Engineer: The target is the bacterial imidazole glycerol phosphate synthase subunit HisH.

Target sequence: MFLLIDYRMGNLRSVAKALEKVGAAVTVRDTPPGSLDGVDAVVLPGVGHFAAAMHNLRAAGWVDFLAAARARDVPYLGLCLGLQVLYAGSDEAPGVAGLGVLPGHVAKFPADMRAGGRKLAVPHMGWNSVSHDGRDPLWAGRASGSYFYFVHSYYAPVGPETIGTCAYGLPFTAALRAPGLVACQFHPEKSQAGGLRLLANFVKEVRQ

Starting binder sequence: LTEREELKEEYEAIRKDFREMLAEKKKMREEAKNDGDKKRFEYLDNLIAQIKDNIKLMNRKLAKF

Predicted structure:
């Protein structure tokens, strides 16, 4: 089954429904299970403030659980905030440590970004295209330049883990892969058929 | 559906979402104006301009079908 973590950072209903629609058996929990038996993958969604996210994850014991899952090679899918918490920290919450699985740091979009002589609104909100080389199985059936739904004021800089980029005043990590980890900054549960394809590709990868 | 038909439907869905966002954000911009909230008005004004540009982009992509 796919374990959907409820750490009180947003509404999980759309994520659960999207995963179920693509054939995942979903269990929602607000506290870690006693074992990893029967856990095929862990899904960490979320919206809101980085500091609240890390506080809630720590307070409920999810940090130790996620470390144990990673040590057991249980696949991880991060969505929006679930991507950002993988990093060492964030400009959104100076001095608050993330999970620290990835060495980089989440940055705030510059206040005065421009495109075509027009000031870009922050948060970045709406549909935007994602560029990729098509090599990662996450992209199966999705051409480079396909559209996904974004809503965020902070971003992960492009790094070695990056498998898809988006541009909003500057390039940033739209999706990433590291050992046992897949995450995206966009919301596949809000990205229509293309988002469902991406979730289906993750579910297929987990079952192989 | 074929890949071409799926892409057309995707662009149509995106354009529909942008049009709905545009209507919603225009209402919010009017409220910000009436409340004298200059920072919120400027944010929404920029966002609305971006949404309009994205609708034009979707129209160009859809013109190819």
């Amino acid at each position: 089954m796919f374990l959907l973590i409820d750490y009180r950072m947003g509404n999980l209903r759309s994520v659960a429904k999207a995963l179920e629609k693509v054939g995942a058996a979903v269990t929602v929990r607000d506290t870690p299970p006693g074992s990893l038996d029967g856990v095929d993958a862990v899904v960490l969604p979320g919206v809101g403030h980085f500091a609240a996210a890390m506080h809630n994850l720590r307070a409920a014991g999810w940090v130790d659980f996620l470390a144990a899952a990673r040590a057991r090679d249980v696949p991880y899918l991060g969505l929006c905030l679930g991507l950002q918490v993988l990093y060492a920290g964030s400009d959104e919450a100076p001095g608050v440590a993330g999970l620290g699985v990835l060495p980089g740091h989440v940055a705030k979009f510059p206040a005065d970004m421009r495109a075509g002589g027009r000031k870009l609104a922050v948060p970045h909100m709406g549909w935007n295209s994602v560029s990729h080389d098509g090599r990662d199985p996450l992209w199966a059936g999705r051409a480079s330049g396909s559209y996904f739904y974004f809503v965020h004021s902070y971003y992960a800089p492009v790094g070695p883990e990056t498998i898809g980029t988006c541009a909003y005043g500057l390039p940033f990590t739209a999706a990433l892969r590291a050992p046992g980890l897949v995450a995206c900054q966009f919301h596949p549960e809000k990205s229509q058929a293309g988002g469902l394809r991406l979730l289906a590709n993750f579910v297929k990868e987990v079952r192989q | 559906l074929t890949e071409r038909e799926e892409l057309k439907e995707e662009y149509e869905a995106i354009r529909k979402d942008f049009r709905e966002m545009l209507a919603e954000k225009k209402k919010m911009r009017e409220e910000a104006k009436n409340d004298g909230d200059k920072k919120r008005f400027e944010y929404l004004d920029n966002l609305i301009a971006q949404i309009k540009d994205n609708i034009k982009l979707m129209n160009r992509k859809l013109a190819k079908f």

Analyst: Every structure and binding outcome here is predicted rather than measured.

Engineer: How do I to E at position 14 and M to F at position 21, in the binder's first helix, affect the bound state?

Analyst: They are predicted to destabilise it. Originally, I14 rests against the target's W127 and Y147, and M21 against its M125 and G126. The mutant has no reliable placement. A charge beside aromatic rings may be costly, but either mutation could be responsible.

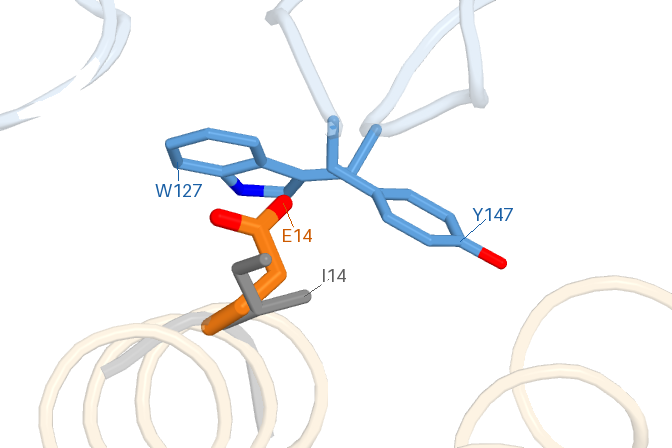
I to E at position 14, overlaid on the earlier pose, with the old side chain gray, the new one orange and target W127 and Y147 blue. Here and below, any dashes link polar atoms that lie close in one sampled model; a bond that most other predictions lack is treated as absent in the text.

Engineer: Is complex formation favoured by Y to H at position 43 with A to E at position 49, in the second helix?

Analyst: It is predicted to be disfavoured. Y43 covers the target's A121, V122 and P123, and A49 meets its R118. The mutant's pose is uncertain, so there are no dependable new contacts to compare.

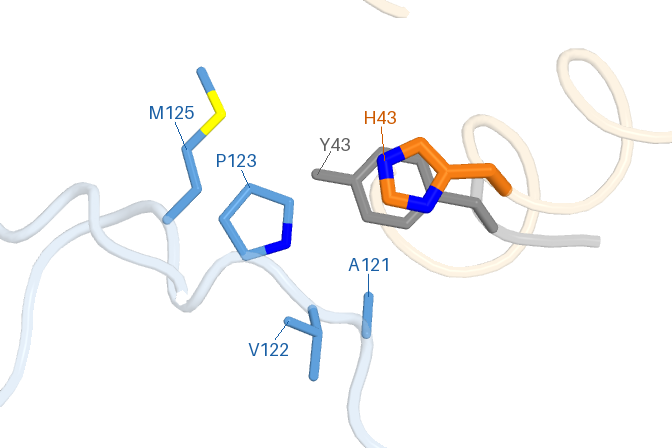
Y to H at position 43, beside target A121, V122, P123 and M125.

Engineer: Does N to Y at position 46, in the second helix, improve binding?

Analyst: No, predicted binding is worse. N46 only grazes the target's K119 and A121, and the mutant cannot be placed with confidence. The ring may be too bulky beside this loop.

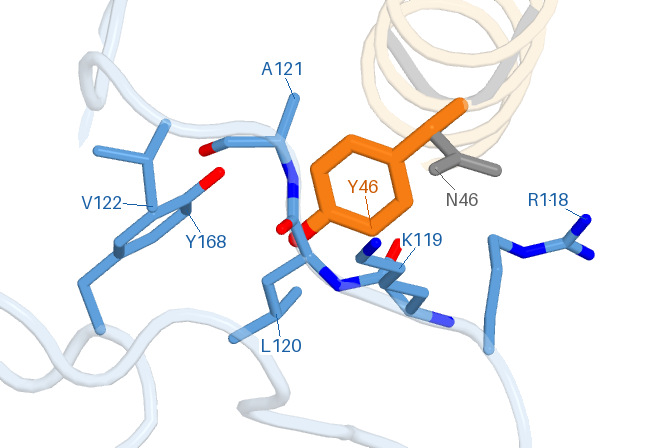
N to Y at position 46, overlaid on the earlier pose near target K119 and A121.

Engineer: Do Y to M at position 43 and K to I at position 61 leave binding intact?

Analyst: No, they impair modelled binding. The pair removes the ring lying along target A121 to P123 and a second-helix lysine that brushes target Y147. No trustworthy pose emerges, and the effects cannot be separated.

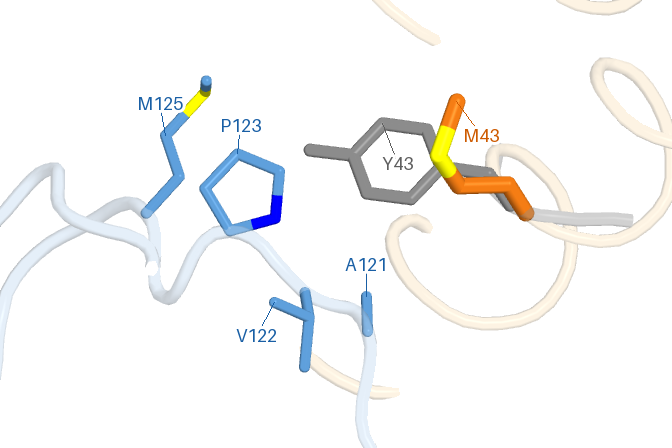
Y to M at position 43, overlaid on the earlier pose near target A121, V122 and P123.

Engineer: True or false: I to L at position 14 with D to L at position 17 favours binding.

Analyst: False; predicted binding falls. Both original residues contact target W127, and D17 hydrogen-bonds to it. Leucine's side chain cannot make that bond, which may matter, though the mutant's placement is unresolved.

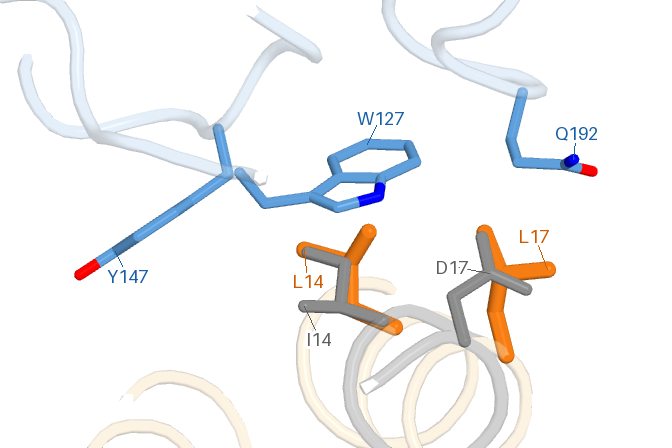
I to L at position 14 and D to L at position 17, near target W127, Y147 and Q192.

Engineer: What does N to T at position 46 do to the bound state?

Analyst: It greatly stabilises the predicted complex, and this mutant replaces the start as the best design so far. T46 packs against target K119 and A121, which asparagine only skimmed, and binder D53 gains packing against target R118. A compact, branched side chain seems to fit better than asparagine or tyrosine.

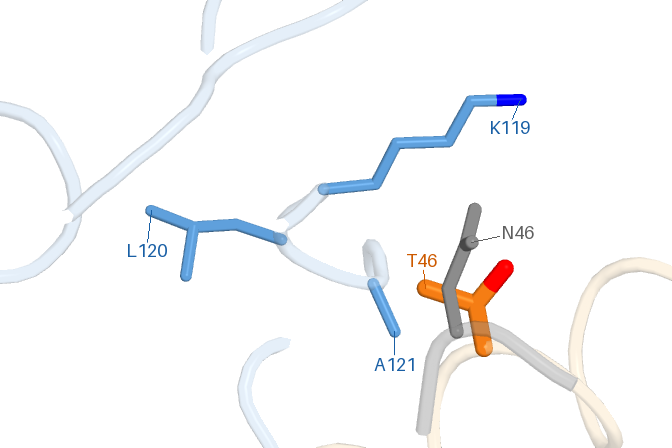
N to T at position 46, beside target K119, L120 and A121.

Engineer: Do L to I at position 47 and Q to D at position 50 favour or disfavour complex formation?

Analyst: They strongly disfavour it in the prediction. In the second helix, L47 contacts target A121 and M125. Q50 lies against target L120 and hydrogen-bonds to the target's Y168 and A121 backbone. Aspartate may be too short for those bonds, but the mutant has no reliable pose and isoleucine could contribute.

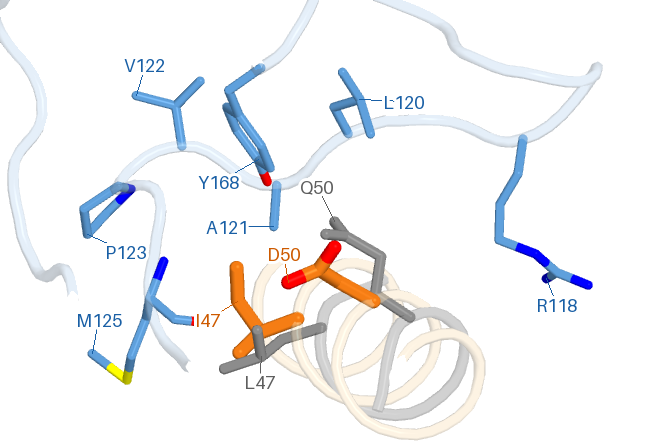
L to I at position 47 and Q to D at position 50, overlaid on the earlier pose near target L120, A121, M125 and Y168.

Engineer: Does M to E at position 28, in the first helix, make it bind better?

Analyst: Yes, predicted binding rises, and the mutation is kept. Neither residue touches the target consistently, so the contacts do not explain the gain.

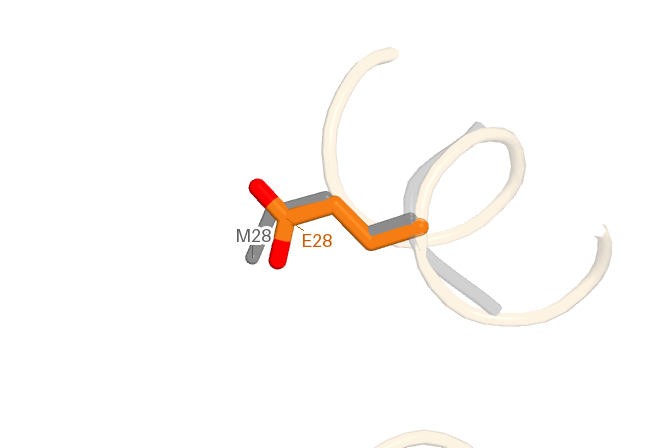
M to E at position 28, with no target residue close enough to draw.

Engineer: Does Q to Y at position 50 leave binding intact?

Analyst: No, it weakens predicted binding. Tyrosine packs against target L120 and Y168 but loses glutamine's hydrogen bonds. Binder Y43 also loses a hydrogen bond to the target's P123 backbone. Packing apparently cannot replace those polar links.

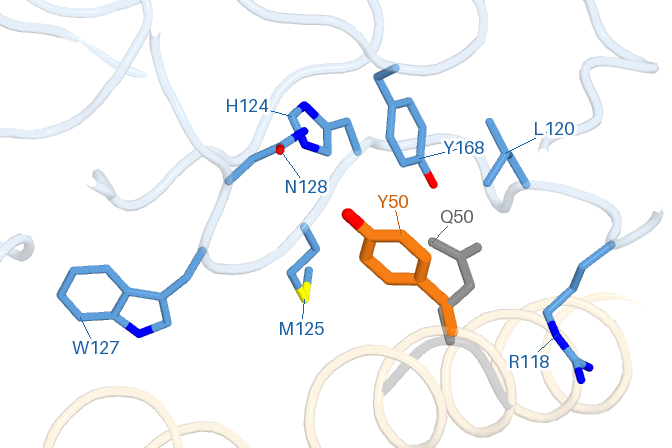
Q to Y at position 50, with target residues including L120 and Y168.

Engineer: True or false: against the best design so far, I to M at position 14 favours binding.

Analyst: False; predicted binding is far worse. Methionine still reaches target W127 and Y147, but binder M21 loses contact with target G126, and binder M58 with target Y147. Isoleucine's branched shape may help seat both helices.

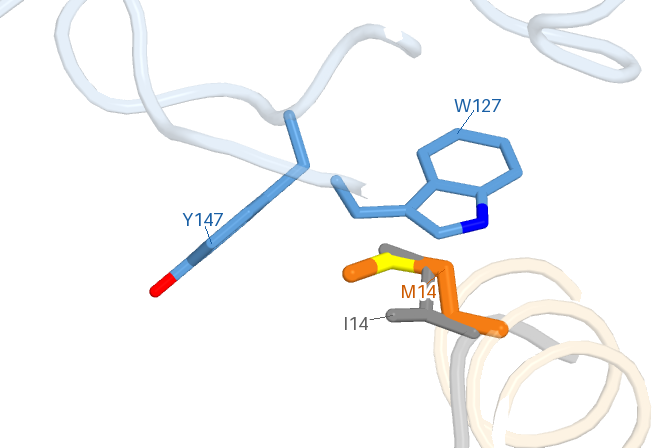
I to M at position 14, beside target W127 and Y147.

Engineer: How does M to F at position 58, in the second helix, affect the bound state?

Analyst: It is predicted to stabilise it, and the mutation carries forward. Both side chains lie against target Y147, but a rigid aromatic ring plausibly matches that tyrosine better than flexible methionine does.

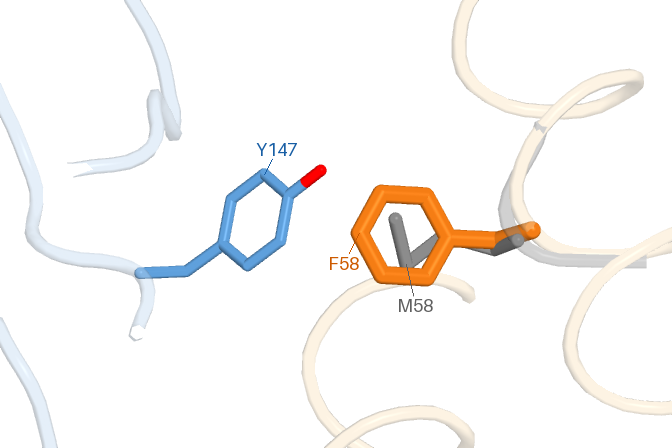
M to F at position 58, beside target Y147.

Engineer: Is complex formation favoured by D to G at position 17 with L to H at position 47?

Analyst: It is disfavoured in the model. Glycine gives up the hydrogen bond and most contact with target W127. H47 keeps leucine's partners and adds a bond to the target's M125 backbone. Binder A13 and M21 gain contacts, but Y43 loses its bond to target P123, and T46 its contact with target L120. The losses seem to dominate, though neither mutation is isolated.

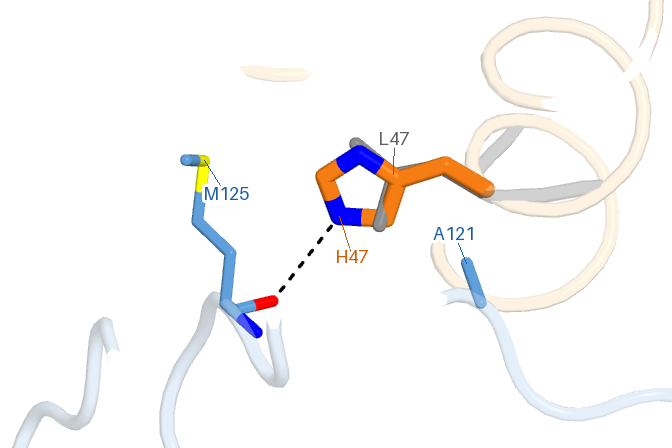
L to H at position 47, beside target A121 and M125.

Engineer: Does A to E at position 49 alone improve binding?

Analyst: No, predicted binding stays about the same, so alanine remains. Both residues merely brush target R118, and glutamate forms no salt bridge despite the opposite charges.

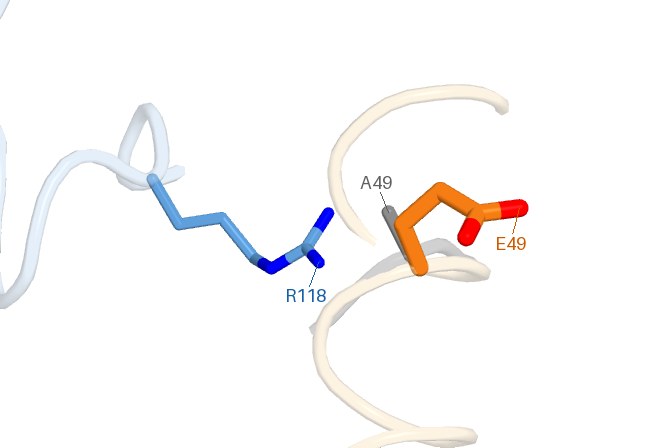
A to E at position 49, beside target R118.

Engineer: Does Y to H at position 43 alone leave binding intact?

Analyst: No, it impairs predicted binding. Tyrosine covers target A121, V122 and P123 and bonds to the P123 backbone. Histidine hardly reaches them, and binder T46 loses contact with target L120. The smaller ring probably cannot span this loop.

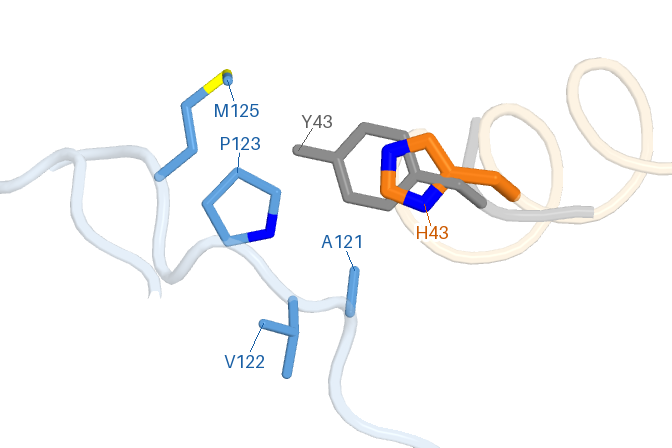
Y to H at position 43, beside target A121, V122, P123 and M125.

Engineer: True or false: F to Y at position 18 with A to P at position 49 favours binding.

Analyst: True, as predicted, and both join the best design so far. In the first helix, Y18 keeps phenylalanine's contact with target W127, adds a hydrogen bond to its backbone and reaches target G126. P49 sits more snugly against target R118 than alanine. Binder M21 gains target Y149, while T46 loses target L120. The new hydroxyl is a plausible cause, but the mutations arrive together.

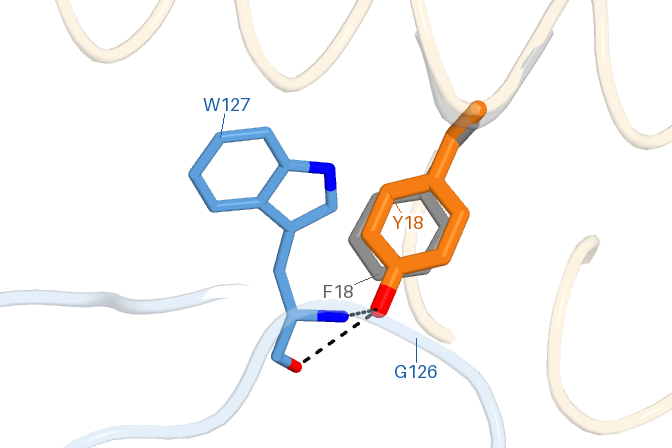
F to Y at position 18, beside target G126 and W127.

Engineer: What does E to W at position 10, in the first helix, do to the bound state?

Analyst: It destabilises the modelled complex. Tryptophan contacts the target's R142, S146 and G194 and bonds to its S191 backbone, but glutamate's salt bridge with R142 disappears. That charge pair appears to be worth more than the broader contact.

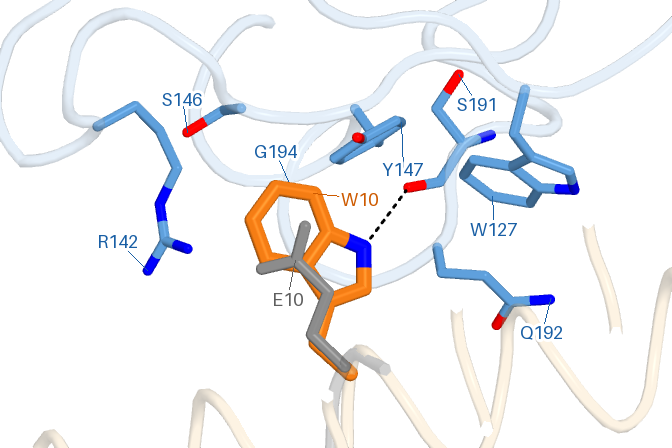
E to W at position 10, with target residues including R142, S146, S191 and G194.

Engineer: Is complex formation favoured or disfavoured by P to L at position 49?

Analyst: Neither; the prediction is about the same, and proline stays. Leucine makes lighter contact with target R118, and binder M21 shifts from target Y149 to M125. This tolerance suggests that Y18 matters more than P49 in their joint gain.

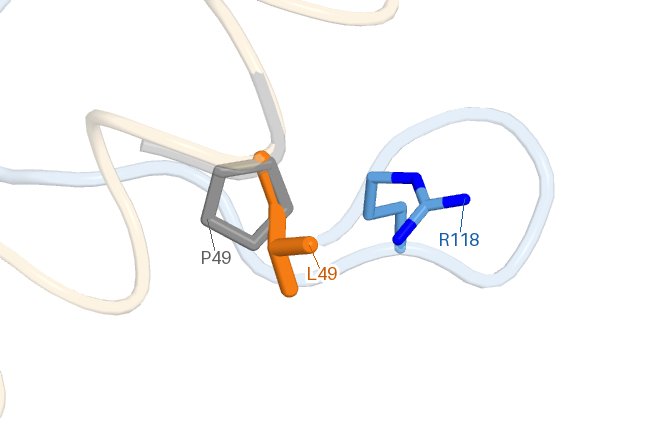
P to L at position 49, beside target R118.

Engineer: Do I to L at position 14 and Y to T at position 18 make it bind better?

Analyst: No, it is predicted to bind worse. Leucine retains contact with target W127 and Y147, but threonine loses tyrosine's backbone bond and scarcely reaches W127. Binder N54 picks up a bond to that backbone, while D53 loses packing against target R118. Removing the ring may be the cost, although leucine could share the blame.

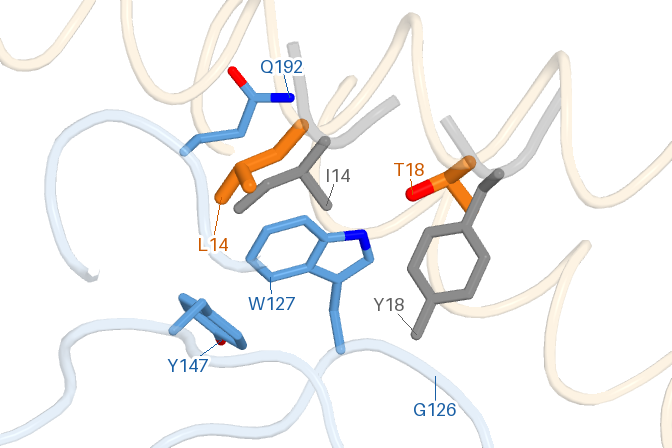
I to L at position 14 and Y to T at position 18, near target G126, W127 and Y147.

Engineer: Which design is best overall?

Analyst: The one combining N to T at position 46, M to E at position 28, M to F at position 58, F to Y at position 18 and A to P at position 49. It is predicted to bind far better than the start, with a confidently modelled interface.

Final binder sequence: LTEREELKEEYEAIRKDYREMLAEKKKEREEAKNDGDKKRFEYLDTLIPQIKDNIKLFNRKLAKF

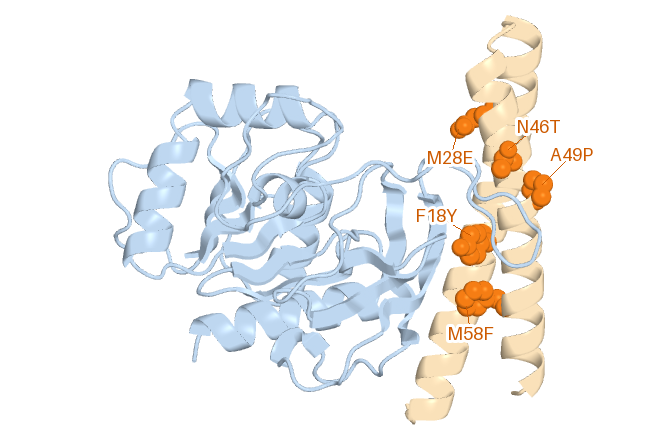
The final complex, with the target pale blue, the binder pale orange and side chains that differ from the start as orange spheres.

Engineer: What does this target want from a binder?

Analyst: Around the target's strand residues W127 and Y147, the predictions favour close packing supported by hydrogen bonds. The binder supplies branched I14, aromatic F58, and D17 and Y18 as bonding partners for W127, though the evidence for those last two comes from paired mutations. Nearby, they favour acidic E10 opposite target R142.

Along the target's R118 to P123 loop, they favour a long aromatic with a hydroxyl at binder position 43, compact threonine at 46 and glutamine's hydrogen-bonding amide at 50. Binder L47 adds hydrophobic packing and D53 a salt bridge to target R118, though neither is varied alone. Position 49 tolerates several side chains, and glutamate at 28 is favoured without steady contact.

The predictions argue against methionine at binder position 14, histidine at 43, tyrosine at 46 or 50, and tryptophan at 10. At 10 and 50 especially, they favour keeping a well-placed polar interaction over adding a larger contact surface.